A protein surface built around a β-strand edge poses a double chemical problem. Its backbone amides and carbonyls need hydrogen-bond partners in the proper register, while the side chains beside them need a complementary shape and charge. The target here, a eukaryotic protein containing a 2-oxoacid dehydrogenase acyltransferase catalytic domain, presents such an edge next to a helix. The binder is a 63-residue miniprotein.

Target sequence: MKLREDLNSFGKSSKAGDYKLSLNDFIIKAAGLALRAVPEVNSSWRGDSIRRYNSVHINVAVNTSKGLLTPIVKDVDKIGLKGISMSVKEKAARAVEGKSTMEDLQSGTFTISNLGMFGISQFAAVINPPQAAILAVGTTKRVPTIIDGKVEASNILSVTLSADHRVVDGAVGAQWLQVFKDLLENPIKFLL

Starting binder sequence: MLAVLHYEPLPDGFYTISLFMIDNEKYKDNAVKVEFEKDEDGKLIMIIFYREDGKIVKDILKL

A model of the two together, with the target as the first chain:
């Protein structure tokens, strides 16, 4: 992602300290903005009704020695990439050290599970109740493609949205992913 | 970058949609049609793209 490289270069020259944006930071931000744009996904099933959340808070999965924890990143639609990156790093470090606070582990409105560090290229995650959806993020993979009759290699990234059809019908889920895709392709839109 | 969606229904009213984002310079958002192939166990193994480049051209991505 070209914008990520540009922002990382700027960050090294700024007085904000040494920070490096990851692809995961962009994915979290894009998901948060997509939840604002397609708010039906930013919802929960309440047994007999649907609750739509006004805020966008994303639980980001962290694997620890004692199991999976999902610390919260609050207000993802409103904070910048640096704020997201610092929040994730801080809360992931506490989670790994077994020092997560009750506030860290609050239930958000949506969940992202990224297993790319384990080399998993594609998977489906289990929804974190009562949330209506979860995004699974795989590792980038270099795959063979046949283009114009010639074998080439292409980089592929796959993400999988799991959703409760009672809350998020298939068309709405697809719309969310289209917005998510547009944001990742044009991350300058994060600044608008 | 070319993006492809694959829908899969699950039991009990759940489903997944997978988004495959392919970073290849020749895929400049001009795909006309996409097909999927699965193995005998239902696992997705191939994405087939049809694009216009003066005519309809078939490209293959093996997963």
């Amino acid at each position: 992602m070209k914008l990520r490289e540009d922002l990382n270069s700027f960050g090294k020259s700024s007085k904000a300290g040494d920070y490096k944006l990851s692809l995961n930071d962009f994915i979290i931000k894009a998901a948060g903005l997509a939840l604002r744009a397609v708010p039906e996904v930013n919802s929960s099933w309440r047994g007999d009704s649907i609750r739509r959340y006004n805020s966008v808070h994303i639980n980001v999965a962290v694997n620890t020695s004692k199991g999976l924890l999902t610390p919260i990143v609050k207000d993802v639609d409103k904070i910048g990439l640096k704020g997201i990156s610092m929040s994730v790093k801080e809360k992931a470090a506490r989670a790994v050290e077994g020092k997560s606070t009750m506030e860290d582990l609050q239930s958000g409105t949506f969940t992202i599970s990224n297993l790319g560090m384990f080399g998993i290229s594609q998977f489906a995650a289990v929804i974190n109740p009562p949330q209506a959806a979860i995004l699974a993020v795989g590792t980038t993979k270099r795959v063979p493609t046949i283009i114009d009759g010639k074998v080439e290699a292409s980089n592929i990234l796959s993400v999988t949205l799991s959703a409760d059809h009672r809350v998020v019908d298939g068309a709405v889920g697809a719309q969310w992913l289209q917005v998510f895709k547009d944001l990742l392709e044009n991350p300058i839109k994060f600044l608008l | 970058m070319l993006a492809v969606l694959h829908y899969e229904p699950l039991p009990d009213g759940f489903y997944t949609i997978s988004l495959f984002m392919i970073d290849n310079e020749k895929y400049k958002d001009n795909a006309v049609k996409v097909e999927f192939e699965k193995d005998e166990d239902g696992k997705l193994i191939m994405i087939i793209f049809y694009r216009e480049d003066g005519k309809i051209v078939k490209d293959i991505l093996k997963l």

All structures and effects on binding described here are computed predictions, with no laboratory measurement behind them.

At the start, the binder's second strand, Phe14 to Asp23, runs antiparallel to the target strand spanning Asn155 to Ala163. The binder's tail pairs with a second stretch, at target Pro144 and Ile146. Residue numbers above 63 always belong to the target. Each mutant is made from, and compared with, the best design so far, called the incumbent.

## Mutant 1: positions 3 and 22

Binding-wise, the mutant with proline in place of Ala3 and arginine in place of Ile22 is predicted to be severely impaired. Binder Ala3 normally rests against target Lys181, and Ile22 against Ile156, but the mutant cannot be placed reliably on the target. Proline may disrupt its strand, or arginine may suit a nonpolar neighbour poorly. The starting design remains the incumbent.

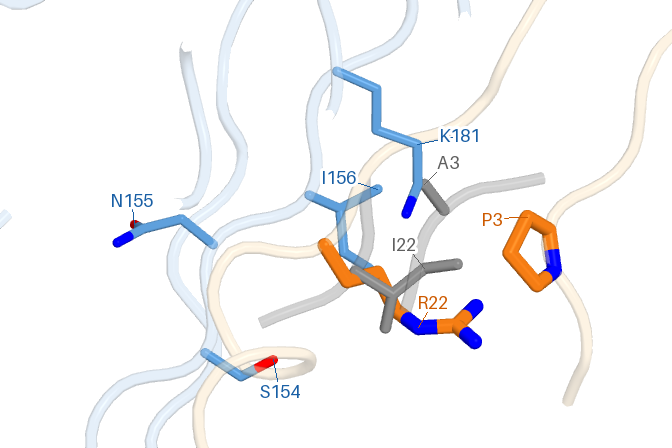
Arginine in place of binder Ile22 and proline in place of Ala3, with old side chains gray, new ones orange, and target Ser154, Asn155, Ile156 and Lys181 blue. Here and below, any dashes link polar atoms that lie close in one sampled model; a bond that most other predictions lack is treated as absent in the text.

## Mutant 2: positions 57 and 61

Swapping in glutamate for Val57 and tyrosine for Leu61 is expected to leave an about equally good binder. Tyr61 keeps leucine's contacts with target Thr145 and Ile156 and trades Val143 for Ser154. Glu57 brings a like charge near target Asp148, which valine only grazes. Neither edit is kept.

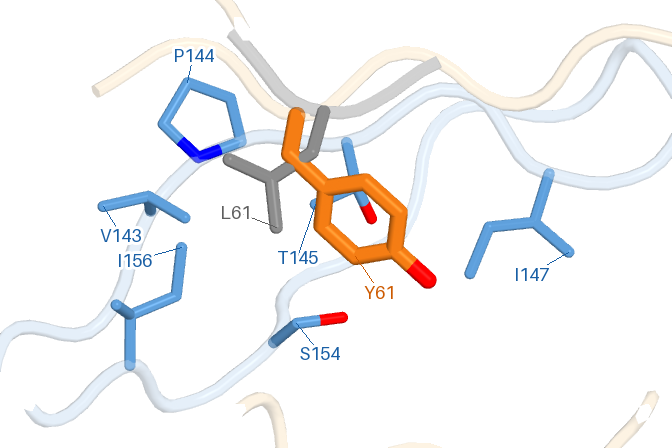
Tyrosine in place of binder Leu61, near target Val143, Thr145, Ser154 and Ile156.

## Mutant 3: positions 14 and 58

Tyrosine in place of Phe14, with valine in place of Lys58, is predicted to be roughly affinity-neutral. Either ring lies against target Ile127 and Asp164, suggesting that the added hydroxyl matters little, and position 58 stays at the margin of the interface. The incumbent stands.

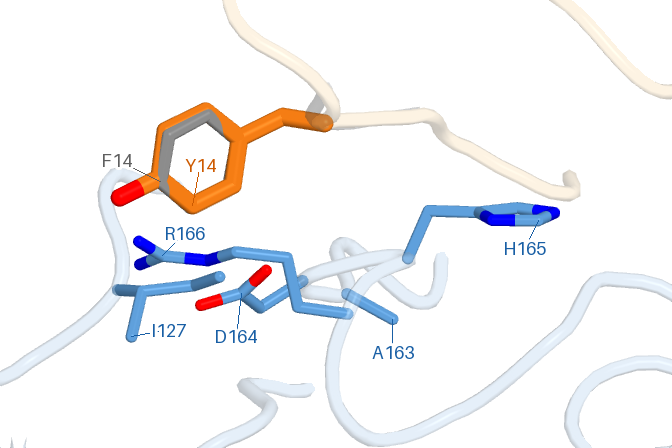
Tyrosine in place of binder Phe14, near target Ile127, Asp164 and His165.

## Mutant 4: positions 14 and 20

Put valine in place of both Phe14 and Phe20, and the design ends up a weaker binder in the prediction. Val14 reaches target Ile127 but loses Asp164. Val20 only brushes Leu157 and Ser158, whereas phenylalanine covers Gln122, Ile156 and Ser158. Lost aromatic surface at either site could explain the decline, and the pair is dropped.

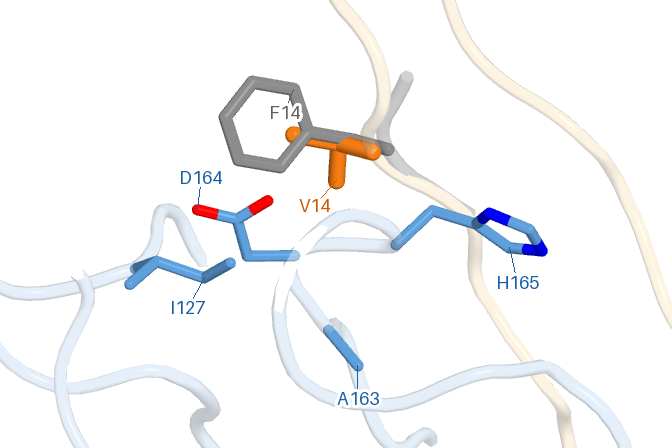
Valine in place of binder Phe14, near target Ile127 and Asp164.

## Mutant 5: position 19

With phenylalanine in place of Leu19, the interface is predicted to become far weaker. Leu19 pairs its backbone with target Val159 and tucks its side chain against Val159 and Leu177. The mutant yields no dependable bound arrangement, plausibly because a rigid ring does not fit between strand and helix. Leucine stays.

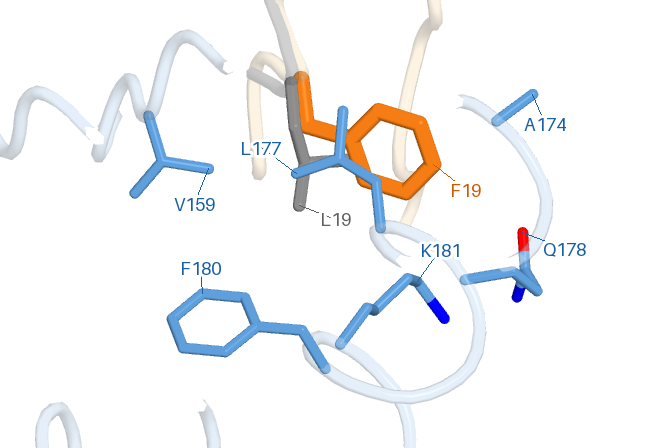
Phenylalanine in place of binder Leu19, near target Val159, Leu177, Phe180 and Lys181.

## Mutant 6: positions 15 and 61

For the mutant with aspartate in place of Tyr15 and valine in place of Leu61, computed binding is greatly impaired. Tyr15 nestles among target Ala163, His165 and Val168 to Gly170, while Leu61 meets Val143, Thr145 and Ile156. No convincing complex emerges for the mutant. A short, charged aspartate probably fills the ring's site poorly, although the smaller valine may contribute. Both edits are discarded.

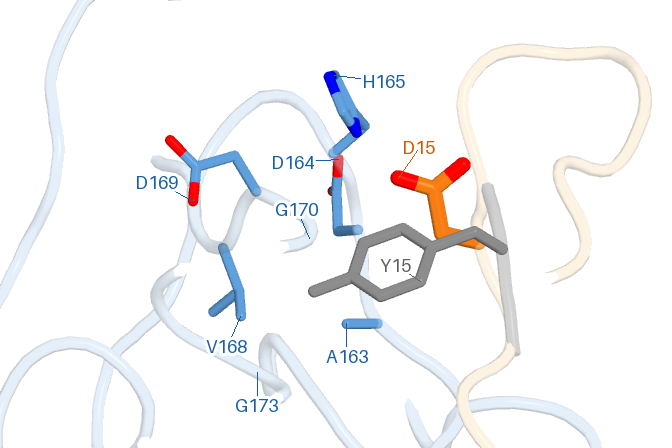
Aspartate in place of binder Tyr15, near target His165, Val168, Asp169 and Gly170.

## Mutant 7: positions 20 and 63

Swapping in leucine for Phe20 and aspartate for Leu63 is predicted to leave a much weaker binder. The edits remove the ring lying over target Gln122, Ile156 and Ser158 and add charge to a terminus that scarcely meets the target. The mutant's placement is too uncertain for contacts to separate these effects, and neither edit survives.

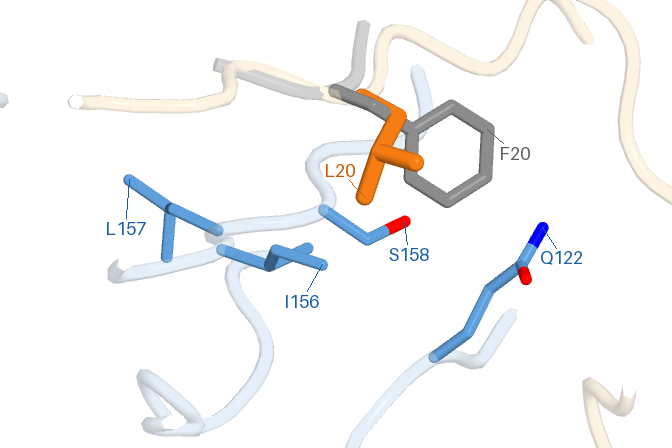
Leucine in place of binder Phe20, near target Gln122, Ile156 and Ser158.

## Mutant 8: positions 15 and 59

Phenylalanine in place of Tyr15, with glutamate in place of Asp59, is computed to be about affinity-neutral. Phe15 keeps the ring contacts but loses tyrosine's hydrogen bonds to the backbone of target Val168 and Asp169, suggesting that the ring matters more than its hydroxyl. Glu59 leaves target Ile147 and Asp148 and only skims Thr145. The incumbent is retained.

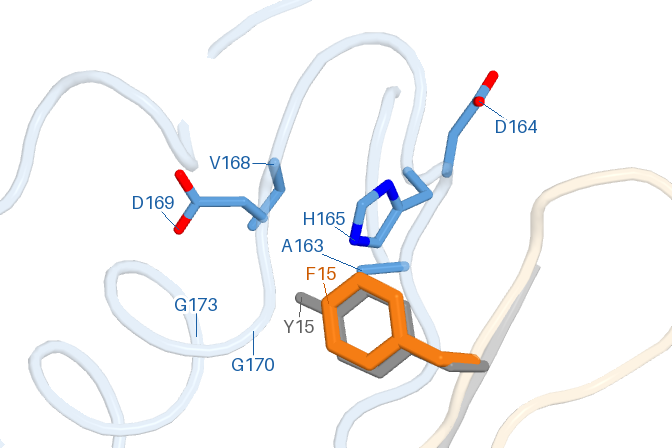
Phenylalanine in place of binder Tyr15, near target Ala163, His165, Val168 and Asp169.

## Mutant 9: positions 5 and 58

Put tyrosine in place of Leu5 and isoleucine in place of Lys58, and predicted binding ends up weaker. Tyr5 retains the contact with target Leu177 and adds a hydrogen bond to Gln178, while Ile58 gains Ile156. However, binder Lys26 and Arg51 lose their salt bridges to target Asp148, which may outweigh the gains. The pair is set aside.

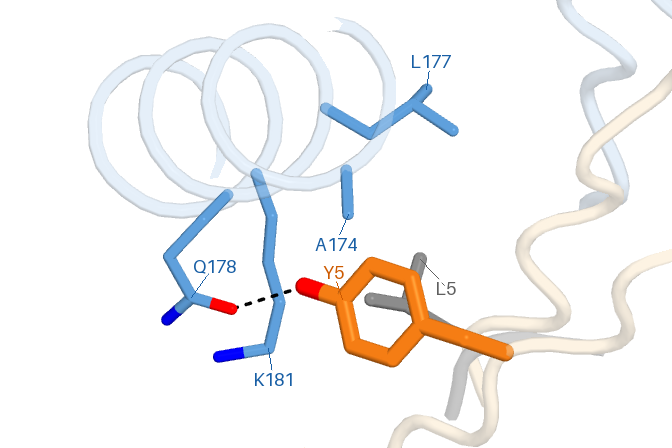
Tyrosine in place of binder Leu5, near target Ala174, Leu177 and Gln178.

## Mutant 10: position 23

With asparagine in place of Asp23, the modelled interface becomes stronger. Both residues make the same backbone hydrogen bond with target Asn155, so the contacts do not explain the gain. Because asparagine is nearly the same shape but neutral, removing the charge is a reasonable explanation. This mutant becomes the incumbent.

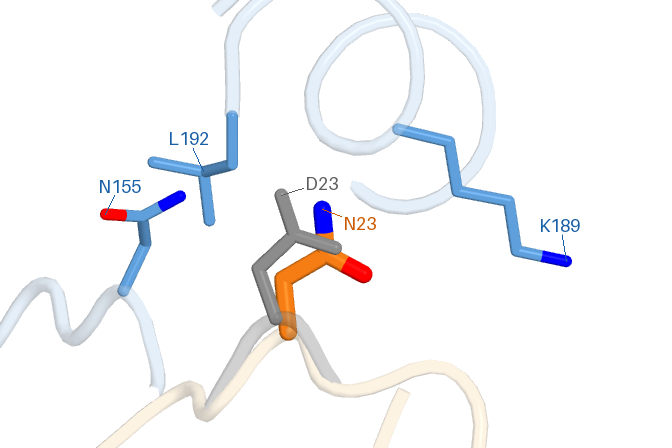
Asparagine in place of binder Asp23, near target Asn155, Lys189 and Leu192.

## Mutant 11: position 24

Binding-wise, the mutant with phenylalanine in place of Asn24 is predicted to be essentially unchanged. A hydrogen bond to target Ser154 gives way to ring contacts with Thr145, Ile147, Glu152 and Ser154. Meanwhile binder Met21 loses its side-chain contacts with target Leu157 and Val159, so gains and losses may cancel. Asn24 stays.

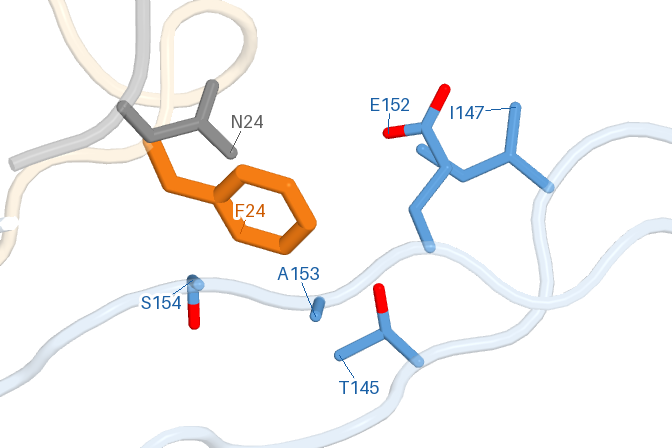
Phenylalanine in place of binder Asn24, near target Thr145, Ile147, Glu152 and Ser154.

## Mutant 12: positions 59 and 60

Swapping in threonine for Asp59 and valine for Ile60 is expected to leave binding about as good as before. The binder's tail slips by two residues: Lys58 takes over the backbone pairing with target Ile146, and position 60 pairs with Pro144. Position 59 moves from target Ile147 and Asp148 to Thr145. The edits are not carried forward.

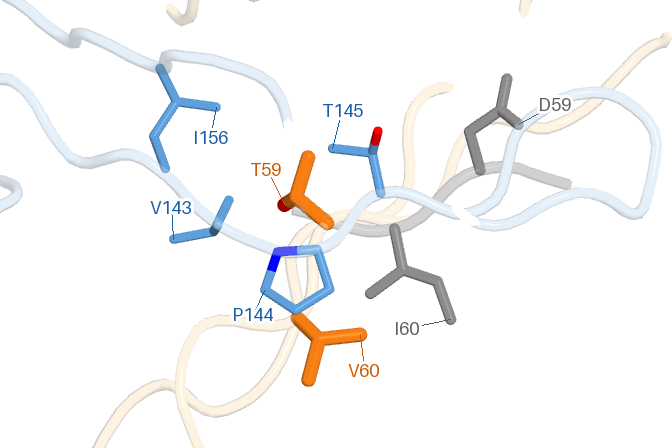
Threonine and valine in place of binder Asp59 and Ile60, with the old binder overlaid on the new pose, near target Val143, Pro144, Thr145 and Ile156.

## Mutant 13: positions 15 and 61

Leucine in place of Tyr15, with phenylalanine in place of Leu61, is predicted to be strongly affinity-reducing. Leu15 keeps its backbone pairing but loses side-chain contact with target Ala163 and the hydrogen bonds to Val168 and Asp169. Phe61 trades target Val143 for Pro144 and Ser154. Since phenylalanine at 15 and tyrosine at 61 appear tolerated, the missing ring at 15 is the likelier cause, though it is not isolated. Neither edit is kept.

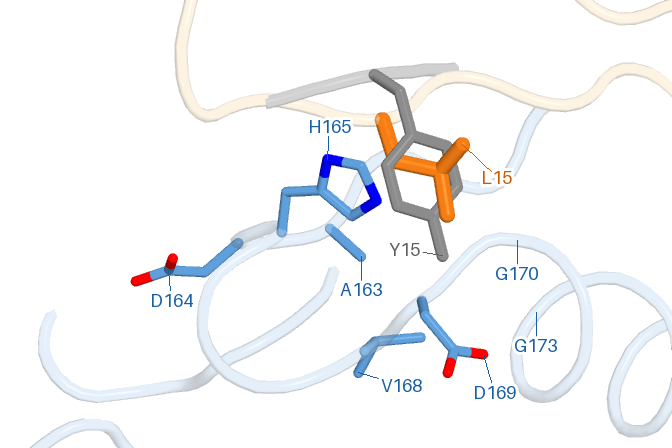
Leucine in place of binder Tyr15, near target Ala163, His165, Val168 and Asp169.

## Mutant 14: positions 18 and 59

Put threonine in place of Ser18 and valine in place of Asp59, and the design ends up a stronger predicted binder. Thr18 preserves serine's hydrogen bonds to target Gln122 and Thr160 and now also leans against Gln122. Val59 leaves target Asp148 for Thr145 as the tail shifts register. Mutant 12 shows a similar shift without a gain, so the shift alone seems insufficient. Both new residues favor β-strands, either may help, and both enter the incumbent.

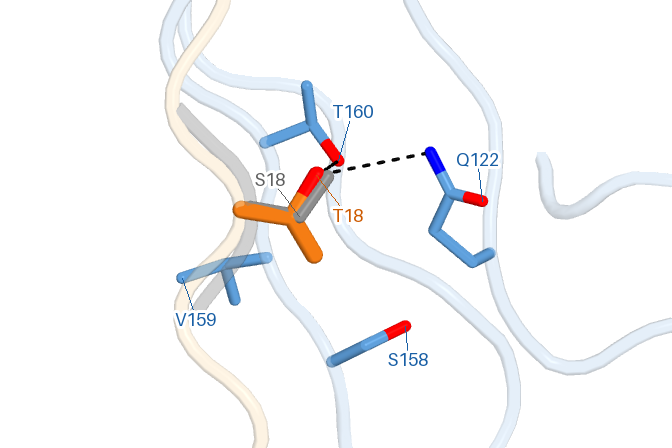
Threonine in place of binder Ser18, near target Gln122, Ser158 and Thr160.

## Mutant 15: position 17

With methionine in place of Ile17, the computed interface becomes neither clearly stronger nor weaker. Backbone pairing with target Leu161 persists, as do contacts with Ala174 and Leu177, while Gly170 replaces Gly173 as a neighbour. This helix face apparently accepts either nonpolar shape. Isoleucine stays.

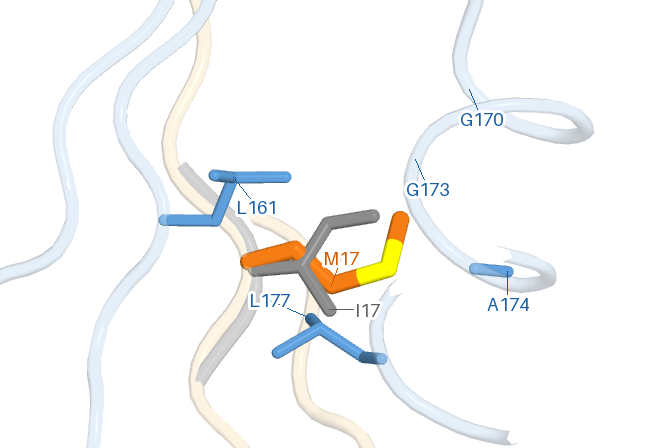
Methionine in place of binder Ile17, near target Leu161, Gly170, Ala174 and Leu177.

## Mutant 16: positions 57 and 63

For the mutant with isoleucine in place of Val57 and proline in place of Leu63, predicted binding is improved. Position 57 still touches target Ile147, position 63 still lacks a steady partner, and binder Tyr27 gains a hydrogen bond to target Asp148. Isoleucine may cover Ile147 more fully, or proline may restrain the tail, but the contacts do not settle it. Both edits join the incumbent.

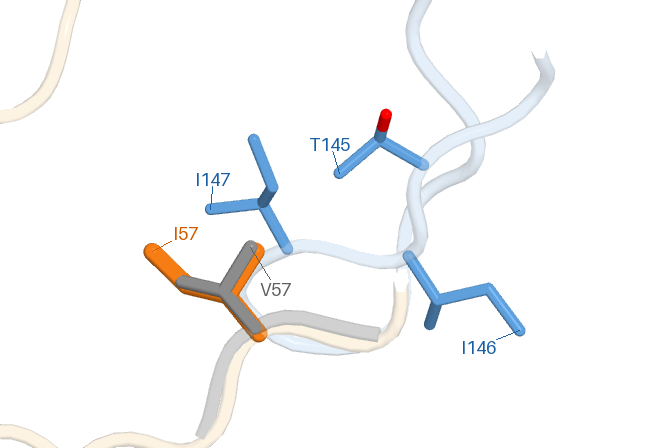
Isoleucine in place of binder Val57, near target Thr145, Ile146 and Ile147.

## Mutant 17: position 18

Swapping in histidine for Thr18 is expected to leave a weaker binder. Histidine touches and hydrogen-bonds to both of threonine's target partners, Gln122 and Thr160, so local contacts do not explain the decline. The larger ring may impose strain, and binder Tyr27 also loses its bond to target Asp148. Threonine stays.

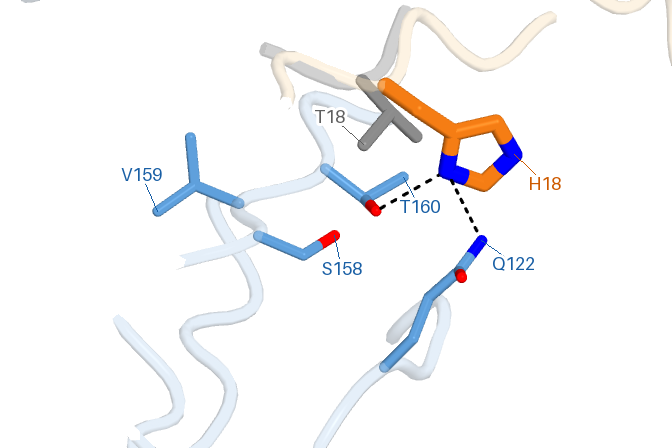
Histidine in place of binder Thr18, near target Gln122, Ser158 and Thr160.

## Mutant 18: positions 23 and 57

Aspartate in place of Asn23, with valine in place of Ile57, is computed to be strongly affinity-reducing. The backbone bond to target Asn155 and the contact with Ile147 both persist, leaving the loss unexplained by contacts. It agrees with the preference for asparagine seen in mutant 10, although the smaller valine may share responsibility. The incumbent stands.

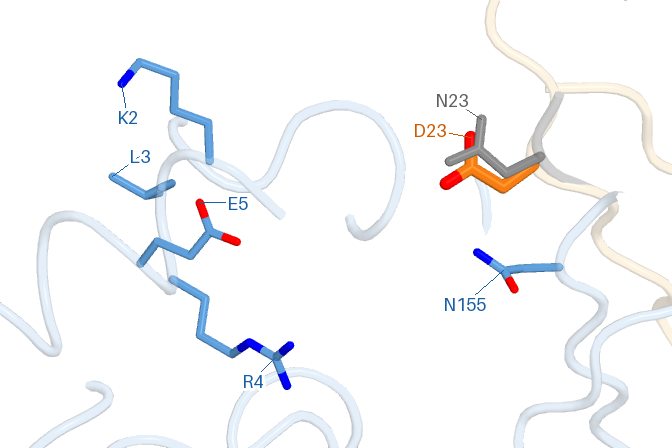
Aspartate in place of binder Asn23, near the target's Lys2, Leu3, Arg4, Glu5 and Asn155.

## The resulting design

The best design overall is mutant 16, which is predicted to bind far better than the starting design. It carries threonine in place of Ser18, asparagine in place of Asp23, isoleucine in place of Val57, valine in place of Asp59 and proline in place of Leu63.

Final binder sequence: MLAVLHYEPLPDGFYTITLFMINNEKYKDNAVKVEFEKDEDGKLIMIIFYREDGKIIKVILKP

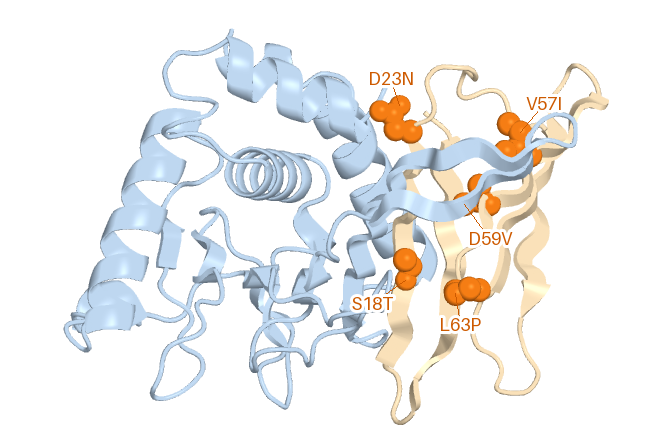
The whole final complex, with the target pale blue, the binder pale orange and the side chains that differ from the start as orange spheres.

## What the target asks of a binder

The predictions favor a binder strand that pairs along target Asn155 to Ala163 and carries closely fitted side chains. They point to an aromatic ring at binder position 15, isoleucine or methionine at 17, and leucine at 19, between the target's strand and helix. Rings at 14 and 20 also appear worth keeping, although that evidence, like the evidence for 15, comes from paired edits. Position 18 suits a small hydroxyl-bearing residue facing target Gln122 and Thr160, and position 23 favors neutral asparagine.

Along target Pro144 to Ile147, the favored binder tail combines backbone pairing with β-branched nonpolar residues at 57, 59 and 60. The predictions argue directly against phenylalanine at 19, histidine at 18 and aspartate at 23. Less directly, they warn against removing the rings at 14, 15 and 20, and against combining proline at 3 with arginine at 22.